# Nanobody variants against a Rhodobacterales HPt domain-containing protein

Target sequence: MRAENVVALRLCEQIRQDAEPIAAIYRDLGTASAEHVVSRALGELALAMAGLADRVRAHDLADLDRQLRRLQGMAGPLGMVSLAEVAGDVRVCLTRADVTAFAAVWARLLRVAERSLSADTDLLDQTI

Starting nanobody: DVQLVESGGGLVQAGGSLRLSCAASGFTLGDSNMYWGRQAPGKGREWVSGILLPGDITAYAKSVKGRFTISRDNAKNTLYLQMNNLKPEDTALYYCARRLRNDPSGLYWGQGTQVTVSS

The site was helical, with a largely nonpolar surface around target I25, L29, V37, A41, M74, P77 and L78, alongside charged R27, D28, R40 and E44. In the starting binder, CDR2 residues L52, L53, P54 and I57 covered the nonpolar part, framework W47 rested on target L29, and Y35 and R99 engaged target D28.

All structures and outcomes came from comparing predicted complexes, and none was measured. Numbering is sequential along each chain, not by an antibody scheme. Each design was made from and compared with the best so far, called the template.

## 1. P54F + I57V + R99L

Predicted binding was far weaker with these replacements. In CDR2, P54 had lain against target A41, M74, P77 and L78, and I57 against V37, R40 and A41. CDR3 residue R99 had formed a salt bridge with target D28, which leucine cannot do. The variant could not be placed reliably, and no single replacement could be blamed.

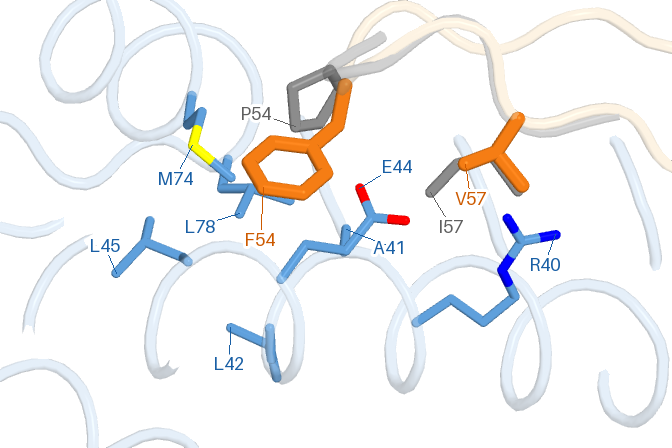
P54F and I57V overlaid on the template's pose near target R40, A41, M74 and L78, with old side chains gray, new ones orange and target residues blue. Throughout, dashed lines are the polar contacts of just the one model drawn; some don't hold up in repeat predictions, and the text doesn't count them.

## 2. N33L + I57V

This pair was predicted to bind far worse. N33 in CDR1 had only grazed target I25, whereas I57 had packed against target V37, R40 and A41. The shorter valine may have loosened that packing, but no dependable complex emerged to show it.

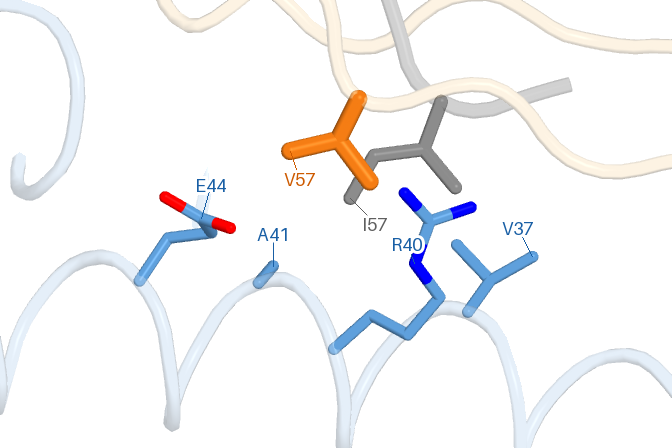
I57V beside target V37, R40, A41 and E44.

## 3. R99F

The modelled interface deteriorated sharply with R99F. Arginine had touched target A24 and paired with D28, despite the like charge of nearby R27. The new binding geometry was uncertain, but losing the salt bridge was a plausible cause.

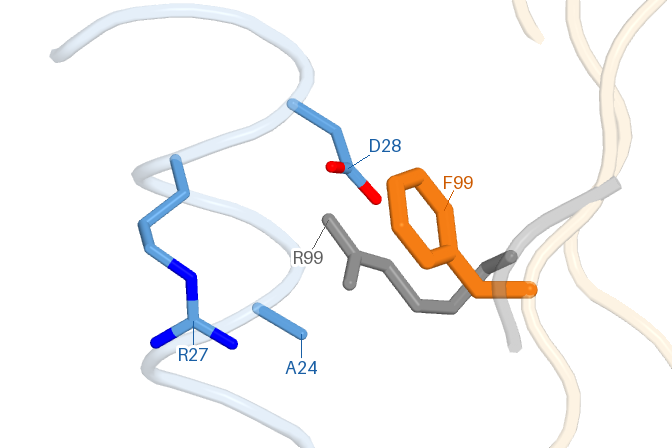
R99F overlaid on the template's pose, with target A24, R27 and D28.

## 4. G55F

G55F made predicted binding far stronger. This CDR2 glycine had made no consistent contact, while phenylalanine reached target A41, E44, L45 and M74. Burying the ring against this mostly nonpolar patch probably outweighed the loss of binder P54's contact with target A41. This design became the template.

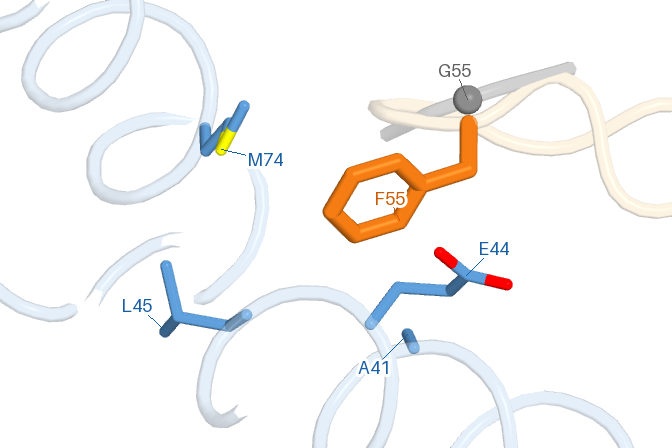
G55F among target A41, E44, L45 and M74.

## 5. Y35K

With Y35K, the nanobody was predicted to bind far worse. The CDR1 tyrosine had hydrogen-bonded to target D28 and leaned on both D28 and L29. Lysine could in principle pair with the aspartate, but the variant had no reliable placement, suggesting that this template depended on the tyrosine's contacts.

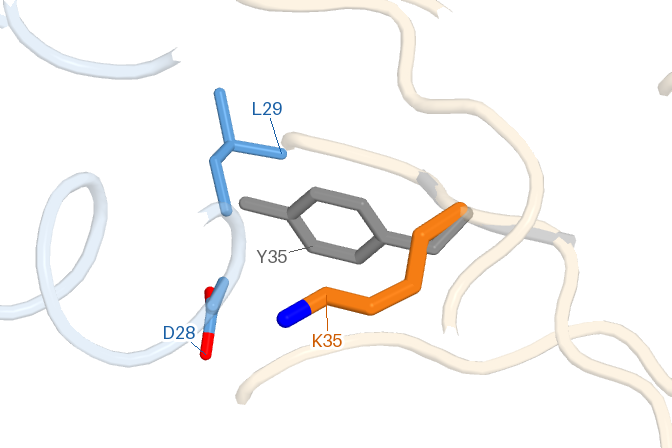
Y35K overlaid on the template's pose, next to target D28 and L29.

## 6. R99K

Predicted binding was much weaker after R99K. Lysine kept the positive charge, yet no trustworthy complex was obtained. Together with R99F, this suggested that the contacts with target A24 and D28 needed arginine's reach or its broad guanidinium group.

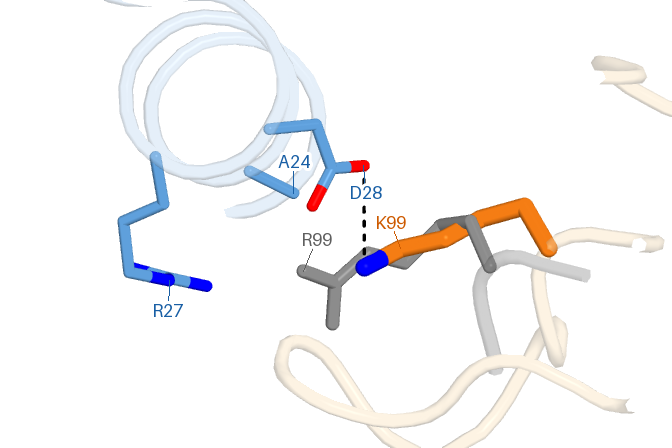
R99K with target A24, R27 and D28.

## 7. L52W + F55W

Two tryptophans in CDR2 made the modelled interface deteriorate severely. L52 had sat against target I25, L29 and V37, and F55 against A41, E44, L45 and M74. The larger rings may have crowded these patches, although their positions remained uncertain and neither was tested alone.

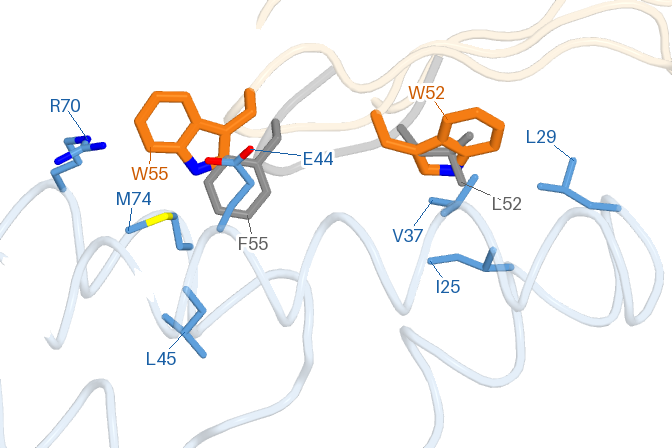
L52W and F55W near target I25, L29, V37, E44, L45 and M74.

## 8. N33Q

The N33Q design was predicted to bind much worse. Glutamine lengthened the CDR1 side chain by one carbon but, like asparagine, only brushed target I25. The contacts did not explain the loss.

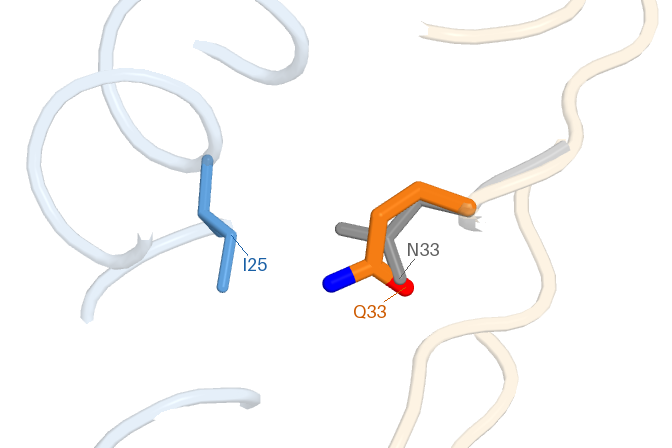
N33Q next to target I25.

## 9. P54I + P104Y

Replacing both prolines left predicted binding far weaker. P54 had packed against target M74, P77 and L78, and P104 in CDR3 had made a backbone hydrogen bond to target R27. Proline restricts the backbone, so either loop may have lost a useful shape, but the resulting complex was too uncertain to tell.

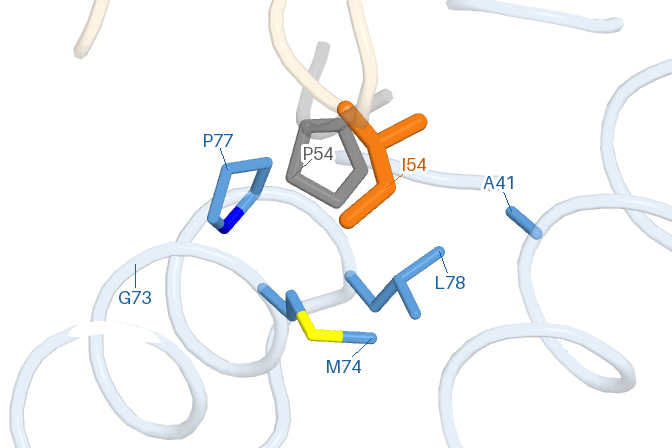
P54I among target A41, G73, M74, P77 and L78.

## 10. R101G + L107I

The modelled interface deteriorated with these CDR3 replacements. Neither arginine nor glycine at 101 held a steady contact, and I107 kept little of L107's packing on target D28. Binder N102 gained contacts with target E20, P21 and R27, but binder R99 left target A24 and P104 lost its hydrogen bond to R27. The loop appeared to have settled less favorably.

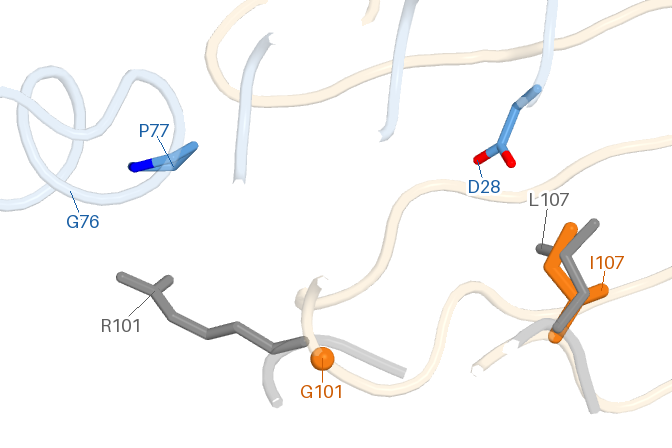
R101G and L107I with target D28, G76 and P77.

## 11. G30D + N33L + R101L

This combination was predicted to bind better. L33 packed on target D28 and L29, where asparagine had merely skimmed I25, and L101 brought a previously idle position against target P21, I25 and P77. D30 in CDR1, like the glycine before it, made no stable contact.

Elsewhere in the binder, W47 gained a hydrogen bond to the target L29 backbone, P54 reached target G73 and F55 reached L78. Y35 lost its hydrogen bond to target D28, and both Y35 and L52 came off L29. The leucines' nonpolar packing was a likely source of the gain, though neither was isolated. All three replacements entered the template.

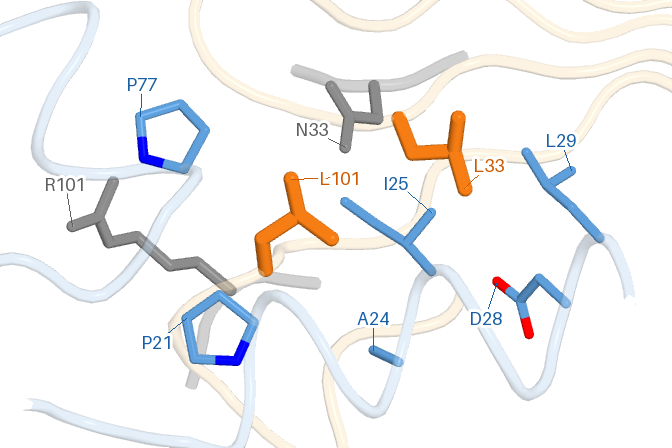
N33L and R101L near target P21, I25, D28, L29 and P77, with the previous binder overlaid on the new pose.

## 12. L33M + F55G + A59V

Predicted binding became far weaker with this set. Glycine gave up F55's contacts with target A41, E44, M74, P77 and L78, while M33 met target V37 in place of D28 and L29. In CDR2, V59 packed on target L29, S33 and V37, where alanine had made little contact. Binder Y35 recovered its earlier interactions, but W47 lost its hydrogen bond and L52 left target I25. Given design 4, removing the ring was probably the main cost.

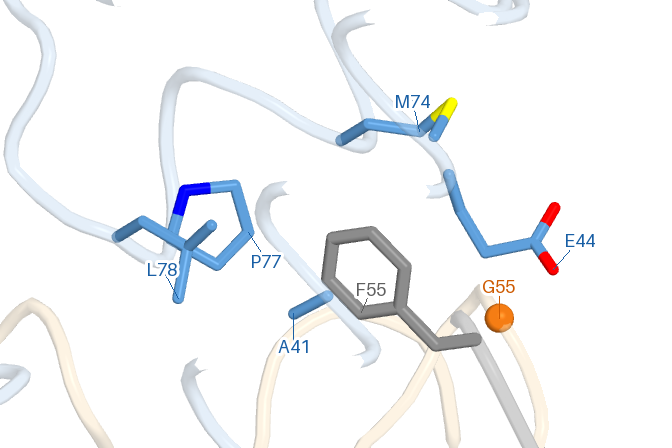
F55G with target A41, E44, M74, P77 and L78.

## 13. L33F + N102R

The design carrying L33F + N102R was predicted to bind worse. F33 kept leucine's contact with target L29 but lost D28. In CDR3, N102 had lightly touched target P21 and G76, and arginine added only glancing contacts with D18 and V81. A poorer fit of the rigid ring at 33 was one possible explanation.

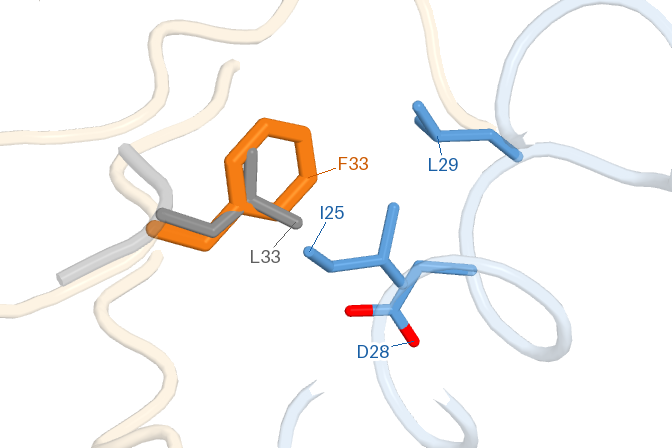
L33F beside target I25, D28 and L29.

## 14. D31Y + F55S

Here the modelled interface deteriorated greatly. Y31 in CDR1 rested on target G73, whereas aspartate had grazed P77. The small, polar S55 scarcely reached target E44 and M74, vacating the patch that phenylalanine had covered. Binder L33 also lost target D28, and L52 lost I25. The missing ring again seemed the likeliest cause.

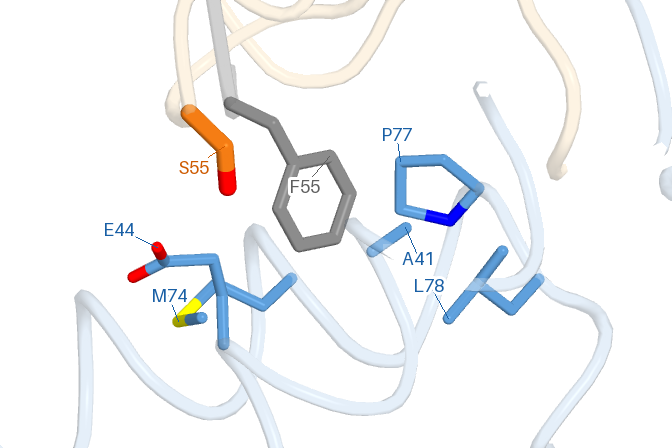
F55S among target A41, E44, M74, P77 and L78.

## 15. Y35K + N102R

The modelled interface improved with this pair, and both replacements were kept. Y35 had only packed on target D28 in this template, while K35 retained that contact and added a salt bridge. R102 settled against target G76, which asparagine had just brushed, although binder W47 lost its hydrogen bond to target L29.

Y35K had fared very differently in design 5. Perhaps tyrosine became dispensable once its hydrogen bond was gone and binder L33 covered target L29. The share owed to N102R could not be separated.

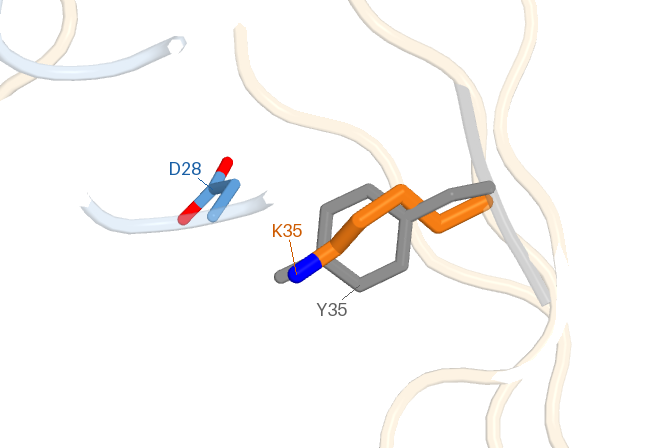
Y35K beside target D28.

## The best design and what the predictions favored

Design 15 ranked highest and was predicted to bind far better than the start, with a confidently modelled interface. It carried G30D + N33L + Y35K + G55F + R101L + N102R.

Final sequence: DVQLVESGGGLVQAGGSLRLSCAASGFTLDDSLMKWGRQAPGKGREWVSGILLPFDITAYAKSVKGRFTISRDNAKNTLYLQMNNLKPEDTALYYCARRLLRDPSGLYWGQGTQVTVSS

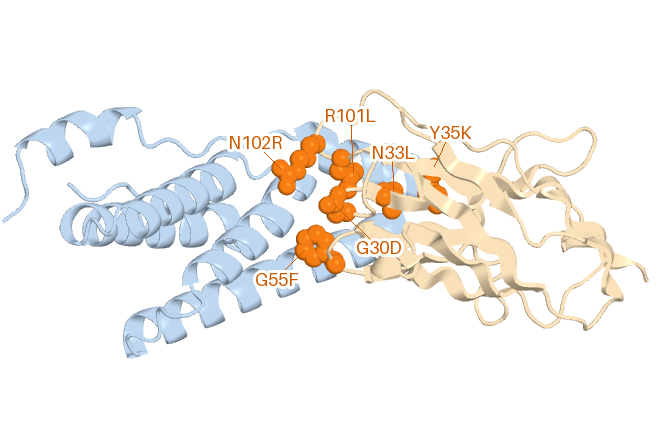
The whole final complex, with the target pale blue, the binder pale orange and side chains that differ from the start as orange spheres.

The predictions favored broad nonpolar coverage combined with positive charge at target D28. The clearest preferences were phenylalanine at binder position 55, over target A41, E44, M74 and L78, and arginine at 99, paired with D28. Binder W47, L52, P54 and I57 supplied the surrounding packing. Leucines suited position 33, against target I25, D28 and L29, and position 101, against P21, I25 and P77, although their support came only from combined replacements. Lysine at 35 was favored only in the later template and together with R102, and D30 had no evident role.

The predictions argued against small side chains at 55, lysine or phenylalanine at 99, and glutamine at 33. Tryptophans at 52 and 55, phenylalanine at 33, valine at 57 and replacement of the prolines at 54 and 104 also accompanied weaker predicted binding, but none of these was tested alone.